Mutations in a minibinder directed at a YhcH/YjgK/YiaL family protein

The binder covers a surface of its target, a YhcH/YjgK/YiaL family protein from Fusobacteriaceae, that is assembled from distant parts of the chain. The N-terminal strand and the helical and loop segments that follow it lie alongside later strands and loops and the C-terminal residue. Many of the side chains there are aromatic or aliphatic, with a few charged groups among them.

Target sequence: MIFGQMNELKFYKGISSGLDMAIEAIENGSYINGVVGKNELDGDNVFFNLQECKTKVLEECFFEGHKKYIDIHVVIDGEEGIGYSLKDSLKEKTEYNEESDFQVLEGTEEYRLNMTKDNFLIVFPDEPHMPLIAKNNEPKELKKVVFKIKY

Starting binder, 82 residues: GVLFEAPVEFSSGSDVLVRLDEDGTLTLIRDGRSVTLPAALFDRRILERLRARVANPDEFFRRFVRRQRGTLEVFYEQSAAR

Predicted starting complex, target first:
């Protein structure tokens, strides 16, 4: 995984056309005015999901896994914790769903990334992560996007 | 064996020695304390493409490690808090 400040995201340009497209949309701010739900940049190859939701108490959070897409998590408004653990330290809870590129896993977070509008998080296929963790265990409003880049 | 070592200044202003071993293992060292990162923490495809952008291994390690400061701080500081 890669965690950093938004102004460092340009370092990762030139790796693939899909990543470049997502990074350019982040740099020009076009994602901020997206619709809730799916926003396509290149069909199913590159898109982002815009979410308006609340953070959750830790007991309501869960690890999710993906195999087909790279994620870039970016906060528009609010903040969240994103838990991170190596896949081998977690137990599979559901079978992987190929159509949704989604699996639930169980375990404890080894690390927590503190996400604000000033940060990005890139997670690669087979990197389980647990988003939506409330700061101080107190749920609050969150607006965020998750870019999906086919791997 | 050790392929490369370099100091990295964290946001706290303290230097952490970052070591890359021949097997791809990263170790973070400060004040006699060490934290070893699993080799699987970074996507190999992304690392290879970034490595191809520089001419020599020592320059790659310094440039790459500096760009990973945020990631390295999370792993070092949260492992240190145990």
């Amino acid at each position: 995984m890669i965690f950093g400040q938004m102004n460092e995201l340009k370092f990762y340009k030139g790796i693939s056309s899909g990543l470049d497209m997502a990074i350019e949309a982040i740099e020009n701010g076009s994602y901020i005015n997206g619709v809730v739900g799916k926003n396509e940049l290149d069909g199913d190859n590159v898109f982002f999901n815009l979410q308006e939701c609340k953070t959750k108490v830790l007991e309501e959070c869960f690890f999710e896994g993906h195999k087909k897409y790279i994620d870039i998590h970016v906060v528009i408004d609010g903040e969240e914790g994103i838990g991170y653990s190596l896949k081998d330290s977690l137990k599979e809870k559901t079978e992987y769903n190929e159509e949704s590129d989604f699996q639930v896993l169980e375990g404890t977070e080894e690390y927590r990334l503190n996400m604000t509008k000033d940060n990005f998080l890139i997670v690669f296929p087979d990197e389980p992560h647990m988003p939506l963790i409330a700061k101080n265990n107190e749920p609050k409003e969150l607006k965020k996007v998750v870019f999906k880049i086919k791997y | 064996g050790v392929l490369f070592e370099a100091p990295v200044e964290f946001s706290s202003g303290s230097d952490v020695l970052v070591r890359l071993d021949e097997d791809g293992t990263l170790t973070l060292i400060r004040d006699g304390r060490s934290v070893t990162l699993p080799a699987a923490l970074f996507d190999r495809r992304i690392l290879e493409r970034l490595r191809a952008r520089v001419a020599n291994p020592d320059e790659f390690f310094r440039r790459f490690v500096r760009r990973q400061r945020g990631t390295l701080e999370v792993f070092y500081e949260q492992s240190a808090a145990r």

The starting design meets the target with a loop carrying L41 and D43, with helix 1 carrying R45 and I46, and with helix 2 carrying R67, T71, V74, F75 and Q78. All structures and outcomes here are predicted in silico rather than measured, with binding judged by a model's score for the interface. Each mutant is made from the running best, initially the starting design, and compared with it. Mutations are always in the binder.

T71->M, in helix 2, comes out far behind in the prediction. The threonine rests against target M1 and hydrogen bonds to the backbone of target F3 through both its main chain and its side chain. With methionine, the model cannot place the binder reliably. A longer side chain with no hydroxyl probably suits such a close approach to the target strand poorly.

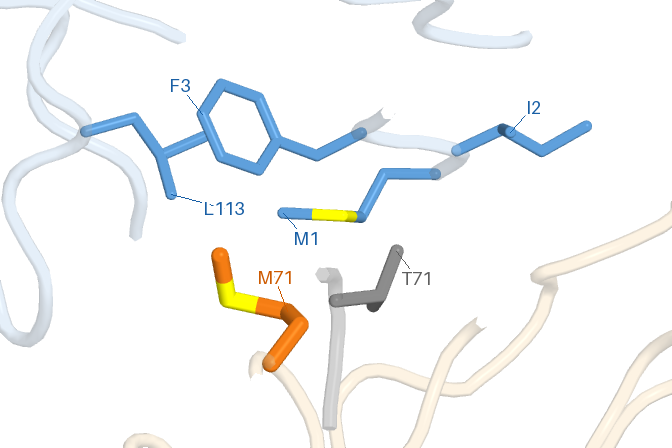
T71->M beside target M1, I2, F3 and L113, with the old side chain in gray, the new one in orange and target residues in blue. Only one of the repeated predictions is pictured each time, with dashes for its possible hydrogen bonds; some don't hold up in repeat predictions, and the text doesn't count them.

F75->L, one turn further along, is inferior by the score. Phenylalanine lies against target M1, Y84 and Y111, whereas leucine reaches only M1 and Y111. The binder shifts, making new contacts through P38, A40 and F42 but losing those of L41 with target L86 and V74 with target L113, as well as the main-chain bond from T71 to target F3. The broad ring may fill this nonpolar site better than leucine can.

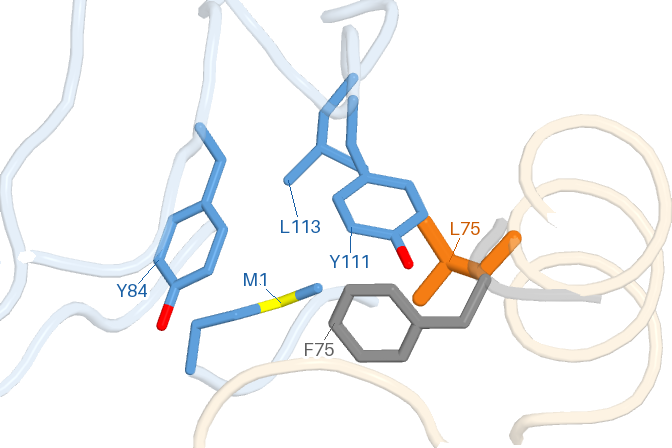
F75->L with target M1, Y84, Y111 and L113.

The loop mutant D43->V is far less likely to bind, by the model. Aspartate sits against target F124, and the valine mutant has no dependable predicted arrangement. A nonpolar side chain might seem a natural partner for that ring, but valine branches close to the backbone and may disturb the loop leading into helix 1.

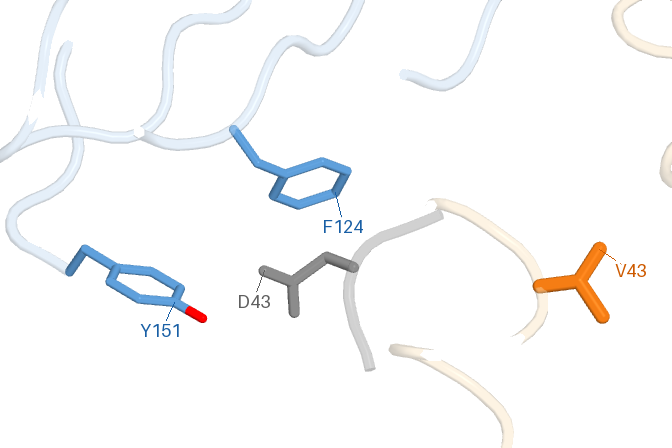
D43->V, overlaid on the earlier design's pose, near target F124 and Y151.

At the same position, D43->F comes out about level in the prediction and is not carried forward. The contact with target F124 disappears, and phenylalanine finds no lasting partner. Neither that contact nor the negative charge therefore seems essential, which suggests that valine's difficulty lies in its shape.

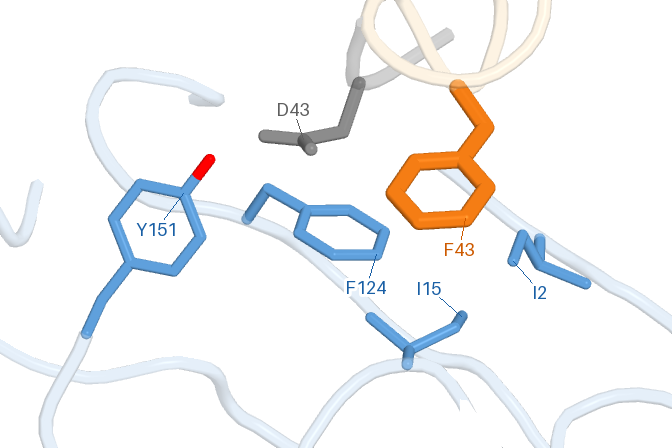
D43->F with target I2, I15, F124 and Y151.

Together, L41->M in the loop and L50->K in helix 1 are inferior by the score. Methionine keeps the contact with target L86 and extends to Y84 and Y111, but the main-chain hydrogen bond to target M1 is gone. Position 50, previously without a stable contact, now touches target I15 and bonds to the backbone of K13. Binder R53 and R82 also gain polar contacts, including a salt bridge from R82 to target E110. The lost backbone bond or a charge beside nonpolar I15 could outweigh these gains, but the two mutations cannot be separated.

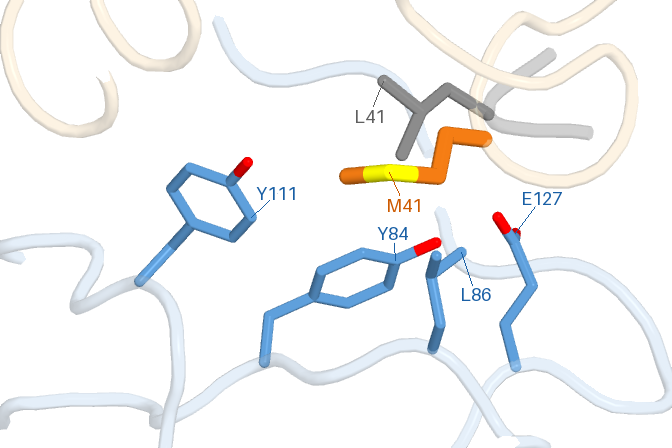
L41->M with target Y84, L86, Y111 and E127.

With S79->H, late in helix 2, the design falls far behind in the prediction. Serine only grazes target Y111, yet the mutant cannot be positioned with confidence. So slight a contact does not explain the result, although the ring may lack room.

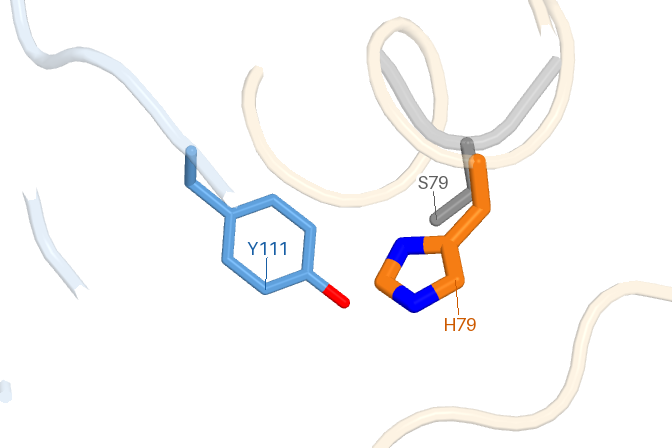
S79->H, overlaid on the earlier design's pose, beside target Y111.

Next door, Q78->W is far inferior by the score. Glutamine lies along target Y111 and hydrogen bonds to the backbone of target R112, while tryptophan leaves the binding mode uncertain. Its large, rigid ring probably cannot reproduce that combination of packing and hydrogen bonding.

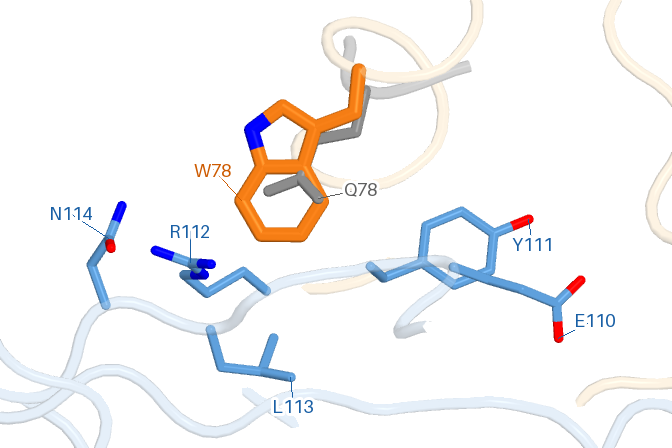
Q78->W, overlaid on the earlier design's pose, with target E110 through N114.

Q78->D makes the design much less likely to bind, by the model. Again no trustworthy complex emerges. Aspartate is shorter than glutamine, lacks its hydrogen bond donor and would bring a negative charge near target E110. Taken with tryptophan, it suggests that this site depends on the reach and neutral amide of glutamine.

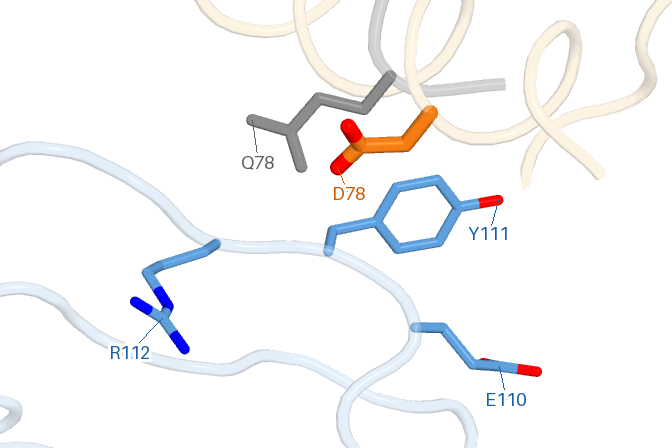
Q78->D with target E110, Y111 and R112.

The helix 2 pair R66->M and R67->Y comes out ahead in the prediction and becomes the running best. Position 66 has no persistent target contact with either side chain. R67 makes a backbone hydrogen bond to target Y12, whereas Y67 rests on target F11, and binder Q68 gains a contact with target I2. Pairing two aromatic rings is a plausible source of the benefit, though neither mutation is tested alone and both remove a positive charge.

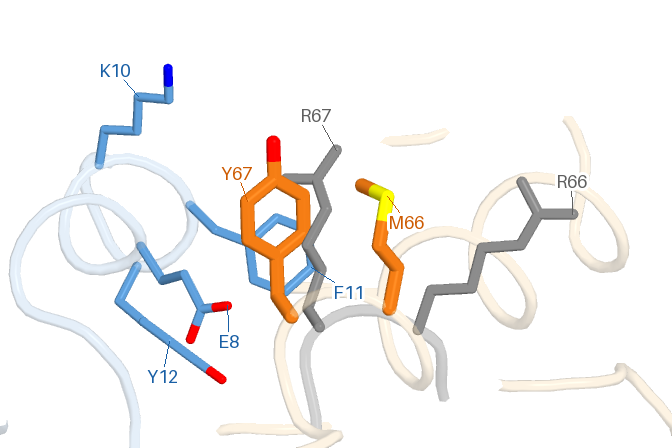
R66->M and R67->Y with target E8, K10, F11 and Y12.

On this background, L50->Y is inferior by the score. The leucine now lies against target F11 and I15. Tyrosine keeps I15 but exchanges the packing on F11 for a hydrogen bond to its backbone. As in the lysine-containing mutant, a new polar contact here brings no net gain, perhaps because the patch is better served by a wholly nonpolar side chain.

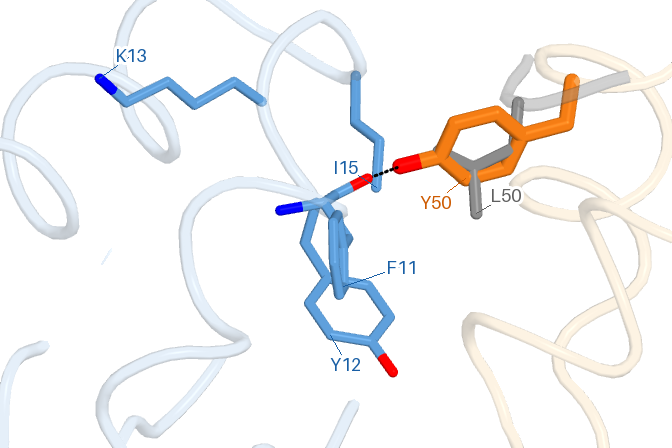
L50->Y with target F11, Y12, K13 and I15.

The model rates F42->M, in the loop, less likely to bind. Neither side chain holds a steady contact with the target, so the effect appears indirect. Binder Y67 gains packing on target Y12, but L41 loses its main-chain bond to target M1, L50 leaves target I15 and Q68 leaves target I2. The phenylalanine may support the binder's own structure and so position these residues.

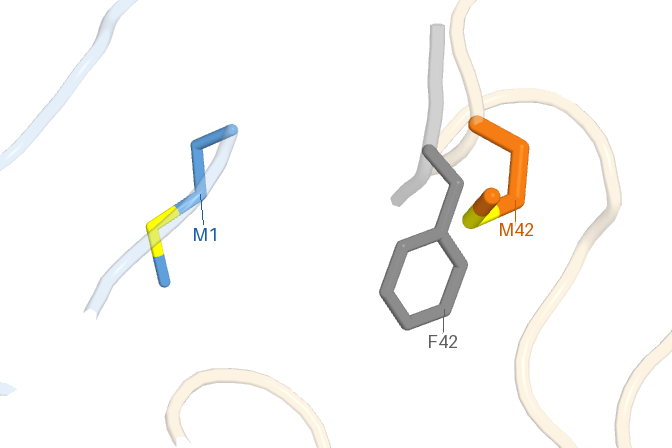
F42->M near target M1.

Combining R45->E in helix 1 with R69->K in helix 2 puts the design far behind in the prediction. R45 both packs and hydrogen bonds with target Y151, and glutamate retains only a hydrogen bond. R69 forms a salt bridge with target E8, which lysine fails to keep despite its like charge. Either loss could matter, and both may reflect the long reach and flat guanidinium group of arginine.

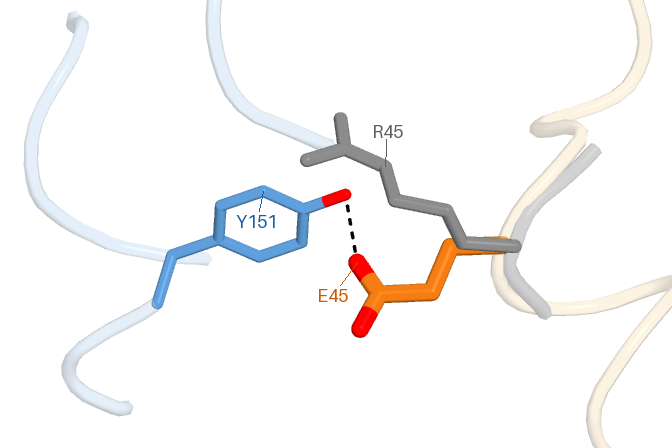
R45->E beside target Y151.

I46->F, in helix 1, is far superior by the score and joins M66 and Y67 in the running best. Isoleucine touches target I15 and F124. Phenylalanine keeps both, extends to target I2, Y12 and L19, and makes a backbone hydrogen bond to target Y151. Binder R53 also comes against target I15. The ring appears to fill a hydrophobic pocket that isoleucine occupies only in part.

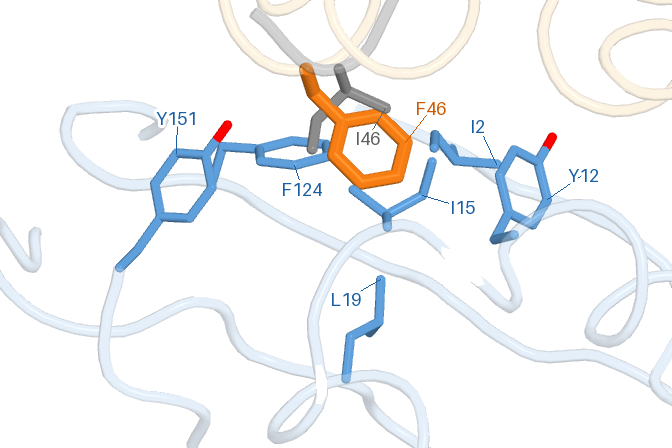
I46->F with target I2, Y12, I15, L19, F124 and Y151.

One turn away, L50->M is more likely to bind, by the model, and is carried forward. Leucine at this stage contacts target F11, Y12 and I15, and methionine only Y12 and I15, so the contacts alone do not explain the gain. A flexible, unbranched nonpolar chain may settle more comfortably next to binder F46.

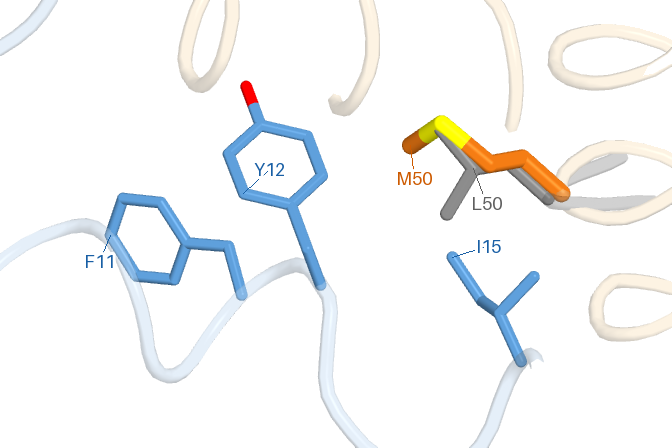
L50->M with target F11, Y12 and I15.

The double mutant Q68->Y and R69->P is far inferior by the score. Tyrosine touches target I2 as glutamine does, but proline merely brushes target E8, and the salt bridge is lost. Binder F75 gains target Y84, while F46 no longer reaches target L19. Proline also lacks the backbone NH that a helix uses and may distort helix 2, although a cost from tyrosine cannot be excluded.

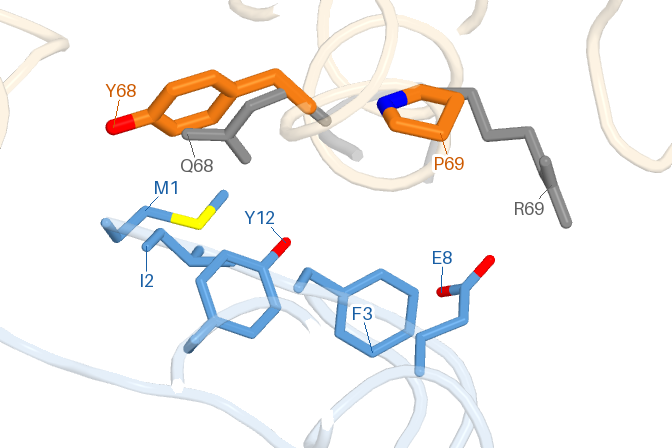
Q68->Y and R69->P with target M1, I2, F3, E8 and Y12.

F46->R finishes far behind the running best in the prediction. Arginine retains target I2 and F124 but gives up Y12, I15, L19 and the bond to Y151. Elsewhere, binder L41, R49 and M50 lose contacts with target M1, I15 and Y12, respectively, while F75 gains target Y84. Burying a charge among nonpolar side chains is costly, which probably explains why length alone does not satisfy this pocket.

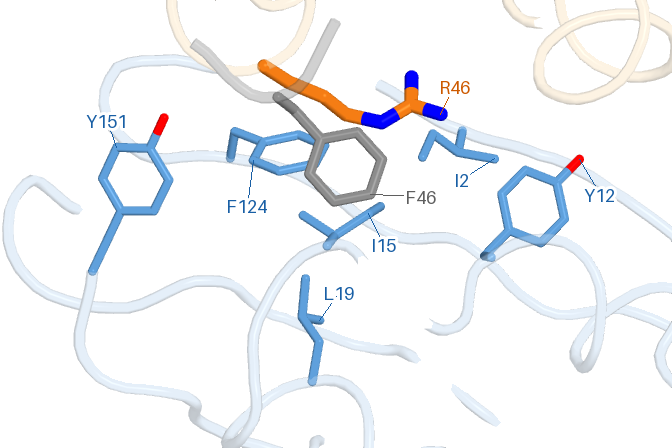
F46->R with target I2, Y12, I15, L19, F124 and Y151.

A mutant carrying M50->L and F75->L is less likely to bind, by the model. Position 50 keeps target I15 but loses Y12, and position 75 touches target M1 and Y111 with either side chain. Their shares in the decline are unknown, but the result agrees with the earlier single mutants, in which leucine was the less favored residue at each position.

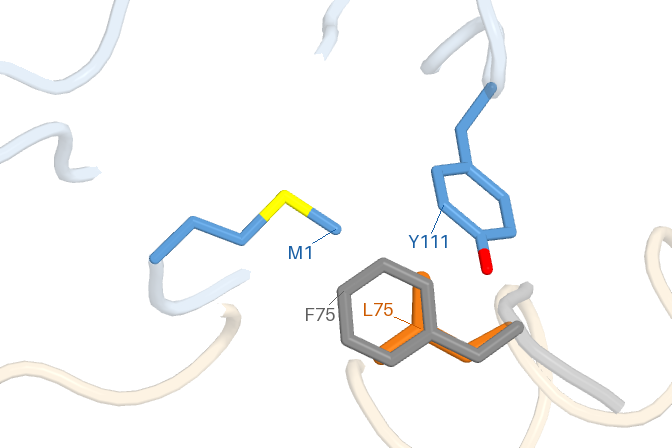
F75->L with target M1 and Y111.

F75->W with Q78->N proves inferior by the score. Tryptophan stays on target Y111 but leaves M1. Asparagine also keeps Y111, while its hydrogen bond moves from the backbone of target R112 to that of E110. Binder L41 trades packing on target L86 for M1 and Y84, and D43 gains target Y151. The larger ring, the shorter amide or both may alter how helix 2 sits, even though each mutation conserves the type of side chain.

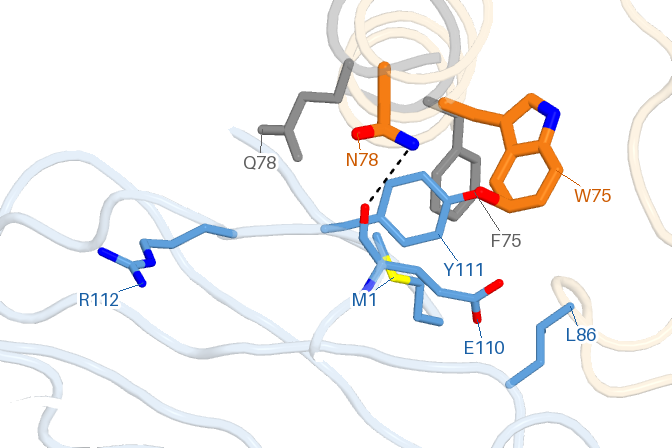
F75->W and Q78->N with target M1, L86, E110, Y111 and R112.

The best design overall carries I46->F, L50->M, R66->M and R67->Y. It comes out far ahead of the starting design in the prediction, and its interface is modelled with confidence.

Final binder: GVLFEAPVEFSSGSDVLVRLDEDGTLTLIRDGRSVTLPAALFDRRFLERMRARVANPDEFFRRFVMYQRGTLEVFYEQSAAR

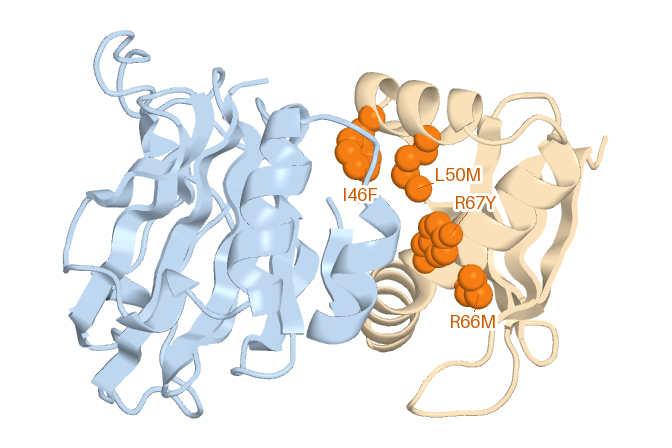
The whole final complex, with the target in pale blue, the binder in pale orange and the side chains that differ from the start as orange spheres.

On helix 1, the predictions favor phenylalanine at binder position 46, in the pocket formed by target I2, Y12, I15, L19 and F124, and a flexible nonpolar methionine at 50, against target Y12 and I15. On helix 2 they favor tyrosine at 67 against target F11, tested only together with methionine at 66, and phenylalanine at 75 against target M1 and Y111. Two polar residues of apparently well-matched size, T71 and Q78, bond to the target backbone at F3 and R112. The favored design also keeps L41 bonded to target M1, R45 on target Y151 and R69 paired with target E8, although these three were changed only in double mutants. F42 seems worth retaining even without a direct contact.

The predictions argue against a charge at 46, tyrosine and possibly lysine at 50, valine at 43, histidine at 79 and probably proline within helix 2. They also disfavor every replacement tried at 71, 75 and 78. Added contacts are not in themselves a sign of improvement on this surface, where the model appears to prefer a well-filled hydrophobic pocket with the surrounding backbone hydrogen bonds left in place.